# Reshaping a minibinder against a phage tail lysozyme domain protein

Our target was a phage tail lysozyme domain-containing protein from Hyphomicrobiales, possibly just one domain of it. The site was a mostly helical surface bordered by loops.

Target sequence: MKLTTLGIFAAAIFLAGCSATDASGEKQKAYQIGAHKSGTVRFEKLSGYNSAQTRIANKITARFAAAGYGEPQQIAAVSVAIRESTLNPKAHNRGCNCYGLFQMNKSAGLGRGHSVSNLTKADYNISLILEEAERFPSFGAAKTVDQAINAFVRNVTRPANKPGVVKATIRTARKVEKSAD

Starting binder, 66 residues: MATLEDFKRRENATNKRPFSEAGFQAMLAAVELGSTPNPGQKRPPGMSIEEFAFEVFAEMQRKRER

Here is the predicted structure of the unmutated complex.
């Protein structure tokens, strides 16, 4: 029976003499496991961005973390998405026919074969960029945010000005890192 | 939750890698934000969010091992 199993003085779980308020630690059931308290970077407020943009950033870090990527890759992905779309899943750049969070190019790039409707859905766009990123071991092997940005920009998003975009994205990342919880 | 622990045990037995609690927690966070790996995937009526996140995470892990 649930009551007998969850007894307030669950002495089988705790040493004798626990205070009557031992329940204060019950939130640790949602508590992360590992050397660090979080495998997922989270933002309560992404400085300089609104709540919708902060929510998108948290989707990106959660999705990259679930795919097995560490903090360098999660910060890199958010920083690139800021540069590409300002974290707007509906972003459209007519100059390159590019759509969504990571600006998938429908004419010549990762957006080929995908509808505008799908490319402008955050989940769809994130799934596509994750699929592409997995093809490049240098991204997953990166040990710093700067290395992760370099690998992502050069291999995955591939802008015309790779060195310039890498440098600008690293500058963005320094601000993103400061907002991380 | 007996179902949750049984699921974790089964996933560890069938995958080449041990069950990643951090990966599960990340997927739960994503699902809570309305984000899933499969576009348009929705939680079935009557399924808890934790059960849904487990199934989504486990499926993703299995697909990556194929």

At the outset, the binder's second helix lay along the target from Arg55 to Ala66. The following loop reached target Arg63, Asp123, Tyr124 and Ser127, and the third helix met target Ala66, Ala67 and Glu134.

Every structure and outcome here was predicted by a model, and none was tested experimentally. Each mutant was made from, and compared with, the best design so far, which we'll call the template. All substitutions were in the binder.

## 1. Position 29

When introduced into this binder, p.Ala29Met improved predicted binding. The alanine, in the second helix, had only grazed target Ala62. With a shift in pose, methionine packed against target Thr40, Arg42, Asn58 and Ala62, so its long, flexible side chain probably filled unused space. This mutant became the template.

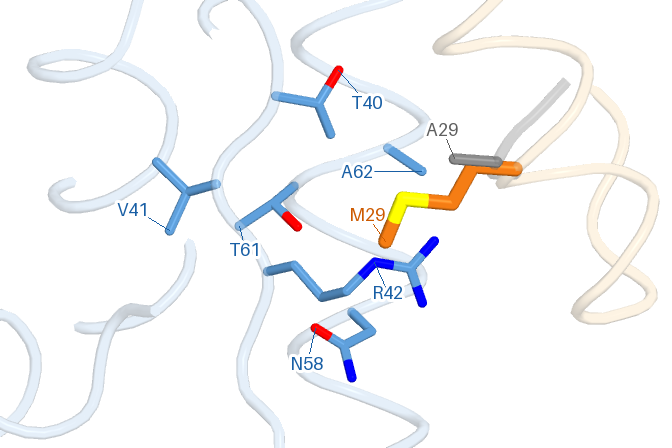
p.Ala29Met near target Thr40, Arg42, Asn58 and Ala62, with the old side chain gray, the new one orange and target residues blue. In every panel, a dashed line is a polar contact in that particular model; the text counts only contacts that most of the models share.

## 2. Positions 21 and 22

If you made p.Glu21Lys + p.Ala22Gly, predicted binding went down. Neither second-helix position touched the target steadily before or after, so the contacts offered no explanation, although the pose moved. Glycine may have loosened the helix, or the charge reversal may have mattered. We kept the template.

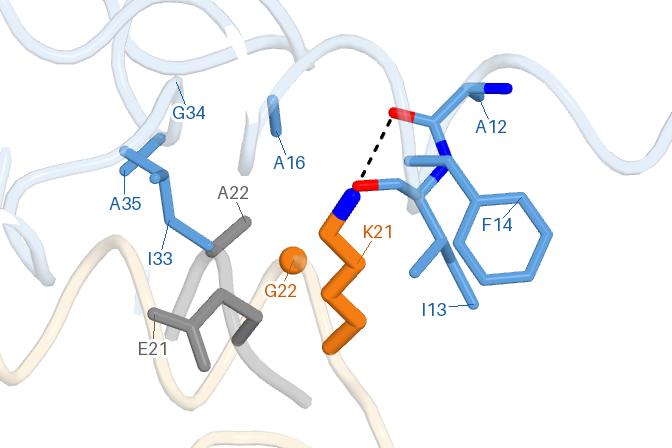
p.Glu21Lys + p.Ala22Gly, shown with target Phe14, Ile33, Gly34 and Ala35.

## 3. Positions 11, 22 and 23

The model's verdict on p.Glu11Phe + p.Ala22Glu + p.Gly23Arg was that it seemed to help binding greatly. Glycine 23, in the second helix, had hardly reached target Ala66. Arginine there hydrogen-bonded to the backbone of target Ala66 and Ala67 and packed against both and Gly68. Binder Glu22 only brushed target Gly39, and position 11, in the first helix, still made no steady contact.

As the pose shifted, binder Ala30 lost target Arg63 and binder Arg64 lost target Ala67. Arginine suits exposed backbone carbonyls, making it the likeliest contributor, but this mutant couldn't separate the substitutions. All three were carried forward.

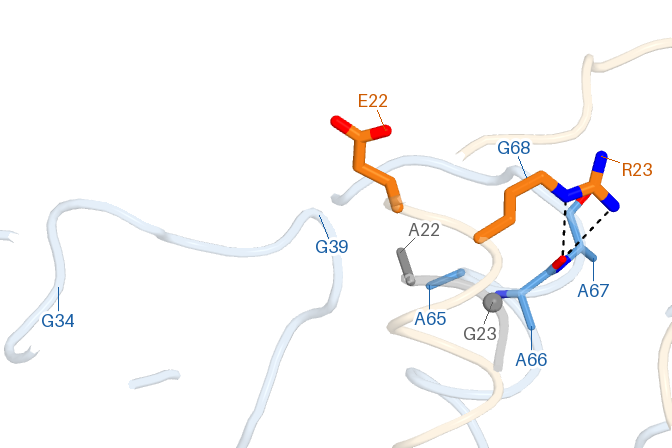
p.Gly23Arg and p.Ala22Glu with target Gly39, Ala66, Ala67 and Gly68.

## 4. Position 35

Bearing p.Ser35Ile, the binder was predicted to bind far less strongly. This loop serine had packed against target Lys59 and hydrogen-bonded to target Asp123. With isoleucine, the model couldn't place the binder reliably. A branched hydrocarbon with no hydroxyl presumably fitted poorly among those charges, and serine stayed.

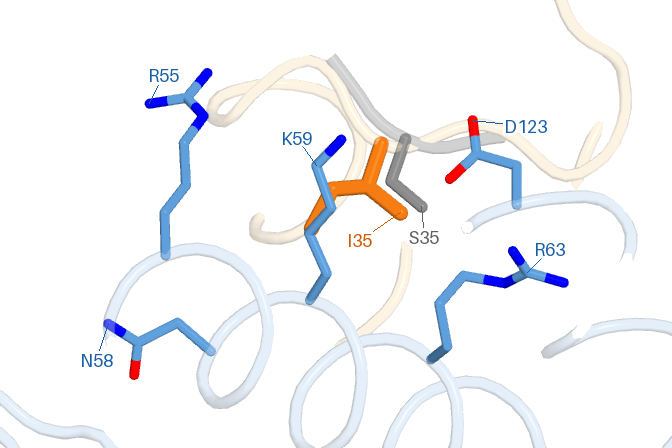
p.Ser35Ile, laid onto the template's pose, with target Lys59, Arg63 and Asp123.

## 5. Positions 4 and 26

The prediction placed p.Leu4Phe + p.Ala26Thr far below the template, and no dependable pose emerged. Binder Leu4, in the first helix, had only skimmed target Phe9, whereas Ala26, in the second, had nestled against target Ala65 and Ala66. Crowding at that close contact seemed the likelier cause, though either substitution could have contributed. Neither was kept.

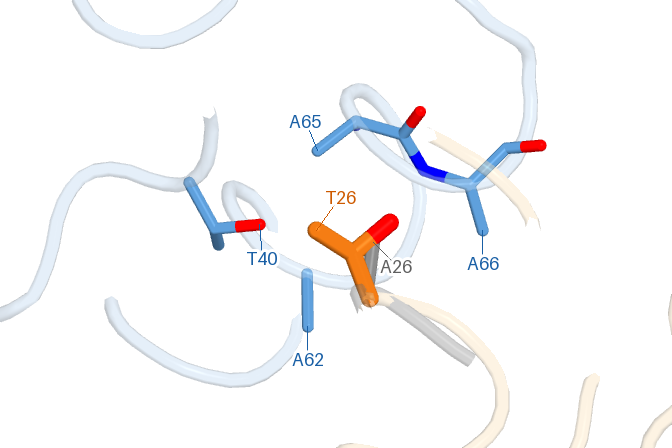
p.Ala26Thr, laid onto the template's pose, with target Ala62, Ala65 and Ala66.

## 6. Positions 15 and 29

Introducing p.Asn15His + p.Met29Arg improved predicted binding. Loop position 15 had no steady target contact either way. Arginine 29 kept methionine's packing on target Arg42 and Ala62, gave up Thr40, and hydrogen-bonded to Asn58. In the shifted pose, binder Ala30 and Arg64 regained their lost contacts, while binder Leu33 stopped packing on target Arg55.

Notice that the new arginine sat close to the like charge of target Arg42. The hydrogen bond and recovered contacts may have outweighed any repulsion, though a role for histidine couldn't be excluded. Both substitutions entered the template.

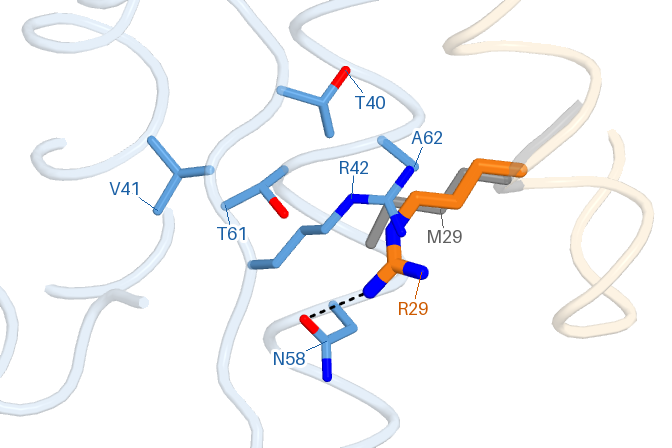
p.Met29Arg with target Thr40, Arg42, Asn58 and Ala62.

## 7. Positions 34 and 37

If you made p.Gly34Ala + p.Pro37Met, predicted binding fell sharply, leaving no trustworthy pose. Binder Gly34 had lightly touched target Arg55, Lys59 and Asp123. Binder Pro37 had packed on target Arg63 and hydrogen-bonded through its backbone to target Ser127. Glycine permits unusual turns and proline stiffens them, so either substitution could have distorted this loop. The template stood.

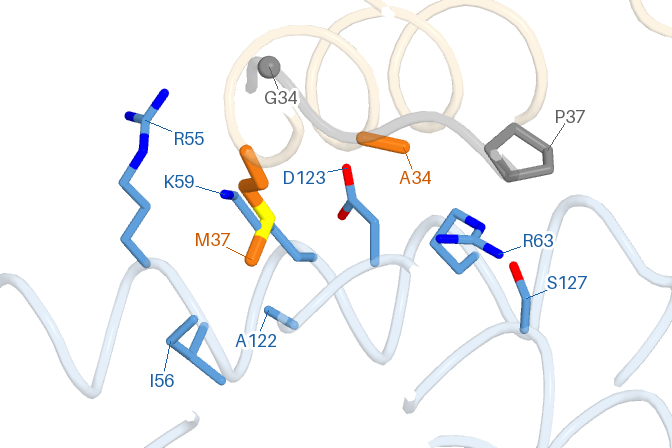
p.Gly34Ala + p.Pro37Met, laid onto the template's pose, with target Lys59, Arg63, Asp123 and Ser127.

## 8. Position 22

As for p.Glu22Ala, it seemed not to matter for predicted binding. The glutamate had by now formed a hydrogen bond to the backbone of target Gly39, while alanine, in a shifted pose, merely brushed target Ser38. That bond was apparently dispensable, which also made Glu22 an unlikely source of mutant 3's gain. The template retained glutamate.

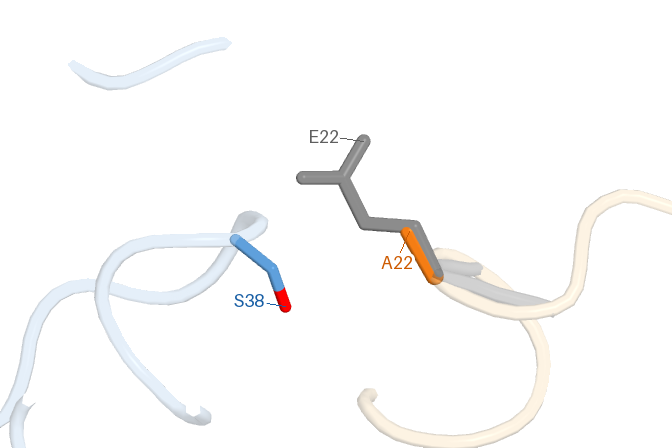
p.Glu22Ala near target Ser38, with the old binder laid onto the new pose.

## 9. Position 26

Bearing p.Ala26Thr alone, the binder was expected to bind much more weakly, and its placement became uncertain. Threonine was therefore sufficient to upset this template, without the Leu4 substitution of mutant 5. Alanine's methyl group had rested on target Ala65 and Ala66, where a branched, polar side chain probably had no room. We kept alanine.

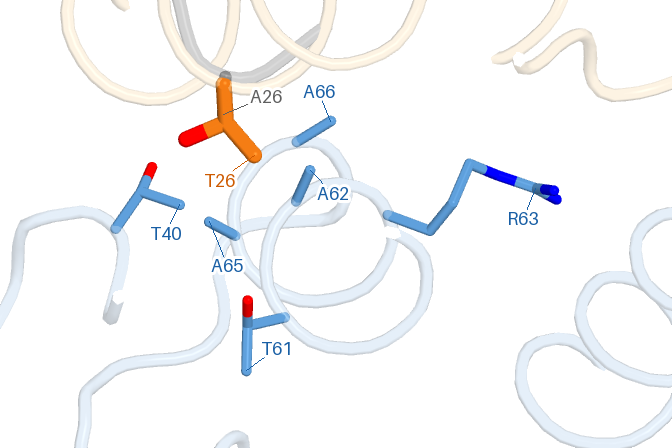
p.Ala26Thr, laid onto the template's pose, with target Ala62, Arg63, Ala65 and Ala66.

## 10. Positions 22, 33 and 39

The model put p.Glu22Asn + p.Leu33Trp + p.Pro39Leu far below the template. Asparagine 22 lost the bond to target Gly39 and only grazed His36. At position 33, in the second helix, tryptophan packed on target Arg55 and Asn58, but lost leucine's packing on Lys59 and its backbone hydrogen bond to Arg55. Leucine 39, in the loop, kept target Tyr124 and added Lys121.

The pose shifted, bringing new packing elsewhere but breaking the bond from binder Arg29 to target Asn58. Added packing apparently couldn't offset the lost hydrogen bonds, though no single substitution could be blamed. None was kept.

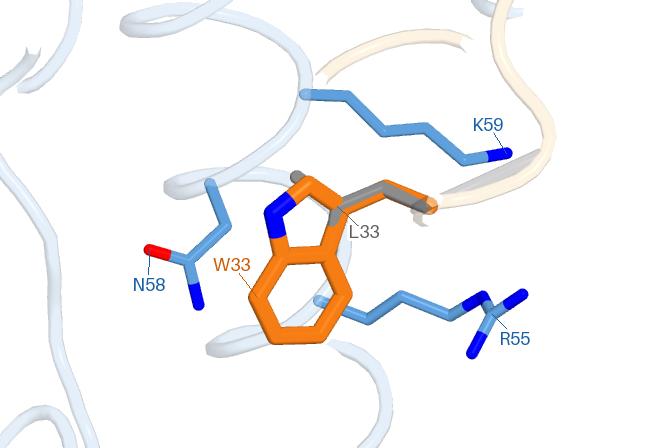
p.Leu33Trp with target Arg55, Asn58 and Lys59, with the old binder laid onto the new pose.

## 11. Positions 22, 26 and 33

When introduced together, p.Glu22Gln + p.Ala26Lys + p.Leu33Phe severely impaired predicted binding, and no reliable pose remained. Position 22 had already tolerated alanine, so suspicion fell on the others. Lysine put a long, charged chain where alanine had met target Ala65 and Ala66, and phenylalanine put a rigid ring where leucine had fitted against target Asn58 and Lys59. The template was unchanged.

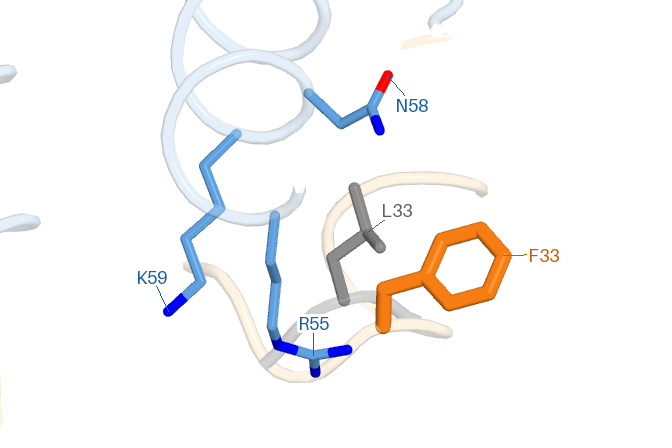
p.Leu33Phe, laid onto the template's pose, with target Arg55, Asn58 and Lys59.

## 12. Positions 23, 32 and 64

If you made p.Arg23Met + p.Glu32Ala + p.Arg64Gln, predicted binding dropped steeply. Methionine 23 still packed on target Gly68 but lost Ala66, including the hydrogen bond. Glutamine 64, in the third helix, only skimmed target Ala67 and Glu134, where arginine had made a backbone hydrogen bond and a salt bridge, respectively. Position 32, in the second helix, traded a faint contact with target Arg55 for one with Tyr31.

The pose moved, and binder Arg29 and Ala30 also lost contacts. Removing both arginines plausibly loosened this end of the interface, although their shares were unresolved. We kept the template.

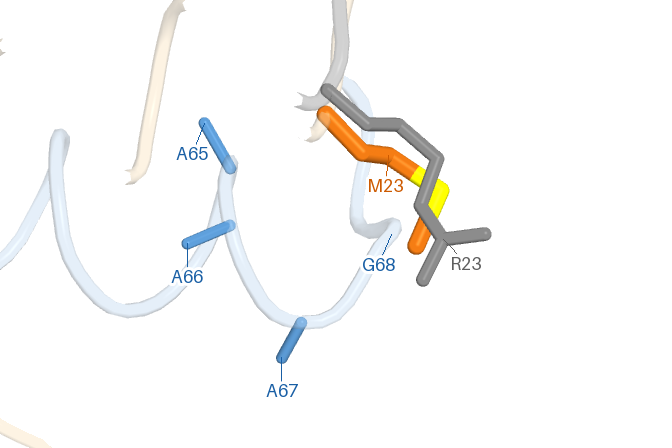
p.Arg23Met with target Ala66, Ala67 and Gly68, with the old binder laid onto the new pose.

## 13. Position 23

On its own, p.Arg23Trp seemed to hurt predicted binding badly. Tryptophan preserved both the packing on target Ala66 and a hydrogen bond to its backbone, but lost Gly68. The pose shifted, and despite some new contacts, binder Met27, Arg29 and Ala30 lost their packing on target Ala66, Ala62 and Arg63, respectively. A hydrogen bond here was evidently not enough, and arginine's reach, flexibility or charge probably mattered too. Arginine stayed.

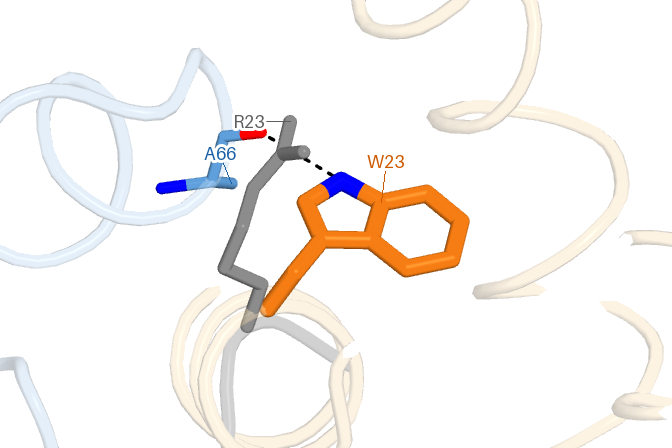
p.Arg23Trp with target Ala66, with the old binder laid onto the new pose.

## 14. Positions 26 and 64

Bearing p.Ala26Lys + p.Arg64Asn, the binder was predicted to bind far more weakly, with no settled pose. Lysine again replaced the small residue facing target Ala65 and Ala66. Asparagine, short and neutral, could not reproduce arginine's salt bridge to target Glu134. Either might have accounted for the loss, and neither was retained.

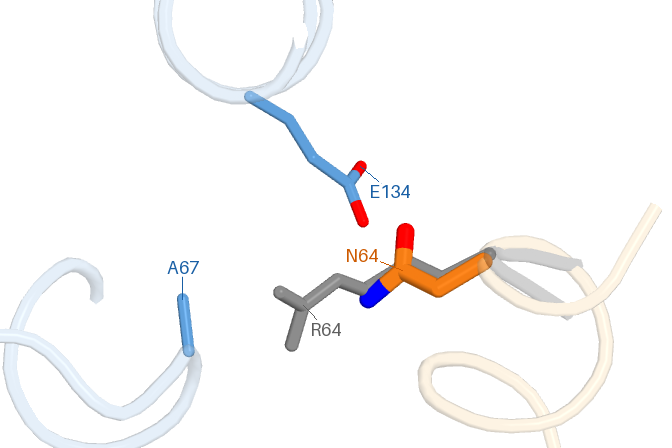
p.Arg64Asn, laid onto the template's pose, with target Ala67 and Glu134.

## 15. Positions 23 and 35

The prediction ranked p.Arg23Ser + p.Ser35Lys far below the template and gave no credible pose. Serine at 23 was probably too short to span target Ala66 and Gly68. At 35, the original serine had hydrogen-bonded to target Arg63 and Asp123. Lysine might seem a good partner for that aspartate, but it also brought bulk and positive charge toward target Lys59 and Arg63. The effects were inseparable, and the template stood.

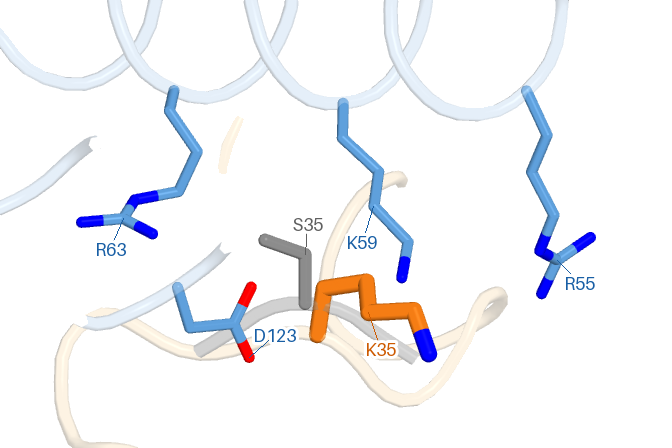
p.Ser35Lys, laid onto the template's pose, with target Lys59, Arg63 and Asp123.

## 16. Positions 33 and 35

Introducing p.Leu33Ser + p.Ser35Asn greatly impaired predicted binding, and the model could no longer position the binder with confidence. Serine at 33 removed the hydrocarbon that had packed on target Asn58 and Lys59. Asparagine at 35 could still form hydrogen bonds, but perhaps not with the spacing that target Arg63 and Asp123 required. Either could have been responsible, and both were dropped.

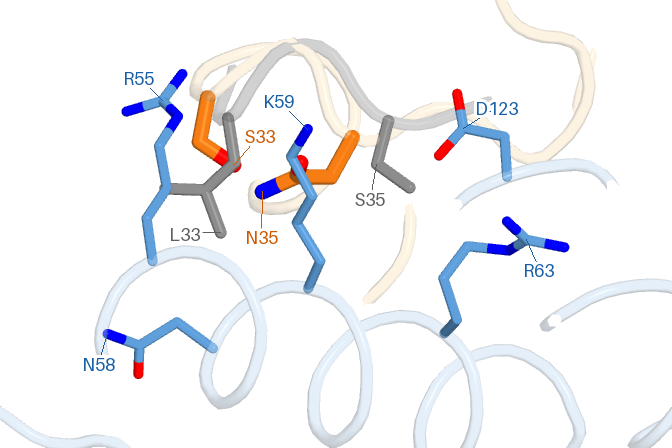
p.Leu33Ser + p.Ser35Asn, laid onto the template's pose, with target Asn58, Lys59, Arg63 and Asp123.

## 17. Positions 26, 35 and 60

If you made p.Ala26Trp + p.Ser35Lys + p.Met60Trp, predicted binding went far down, without a reliable pose. Binder Met60, in the third helix, had only grazed target Ala66, so this mutant said little about that position. The other substitutions enlarged the small residues facing target Ala65 and Ala66 and target Arg63 and Asp123, making crowding a reasonable guess. We kept the template.

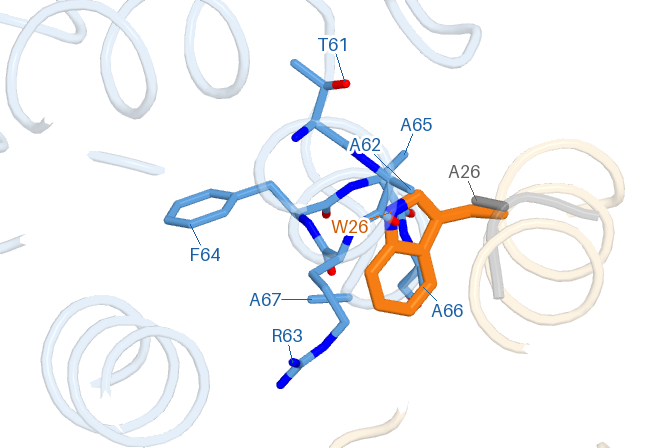
p.Ala26Trp, laid onto the template's pose, with target Ala62, Ala65 and Ala66.

## What the target wanted

The best design was mutant 6, which differed from the start by p.Glu11Phe + p.Asn15His + p.Ala22Glu + p.Gly23Arg + p.Ala29Arg. It was predicted to bind far better than the starting binder, with a confidently modelled interface.

Final sequence: MATLEDFKRRFNATHKRPFSEERFQAMLRAVELGSTPNPGQKRPPGMSIEEFAFEVFAEMQRKRER

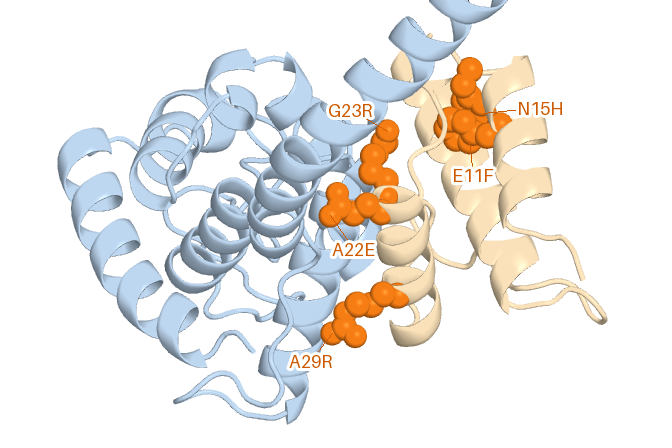
The whole final complex, with the target pale blue, the binder pale orange and side chains that differ from the start as orange spheres.

The predictions favored long side chains where the binder had to reach: arginine at 23 for the target backbone around Ala66, and methionine or arginine at 29 for target Arg42, Asn58 and Ala62. They favored small ones where the fit was close: alanine at 26 against target Ala65 and Ala66, and serine at 35 between target Arg63 and Asp123. Single substitutions supported each of these positions.

Less directly, since these changed only in combination, the predictions favored keeping binder Leu33 against target Asn58 and Lys59, Arg64 paired with target Glu134, and the loop's Gly34, Pro37 and Pro39. Binder Met27, Ala30 and Thr36 also made contacts but were never varied, while position 22 could do without its hydrogen bond.

Above all, the predictions argued against enlarging positions 26 and 35 or giving up arginine at 23. Every mutant that did so was predicted to bind far worse.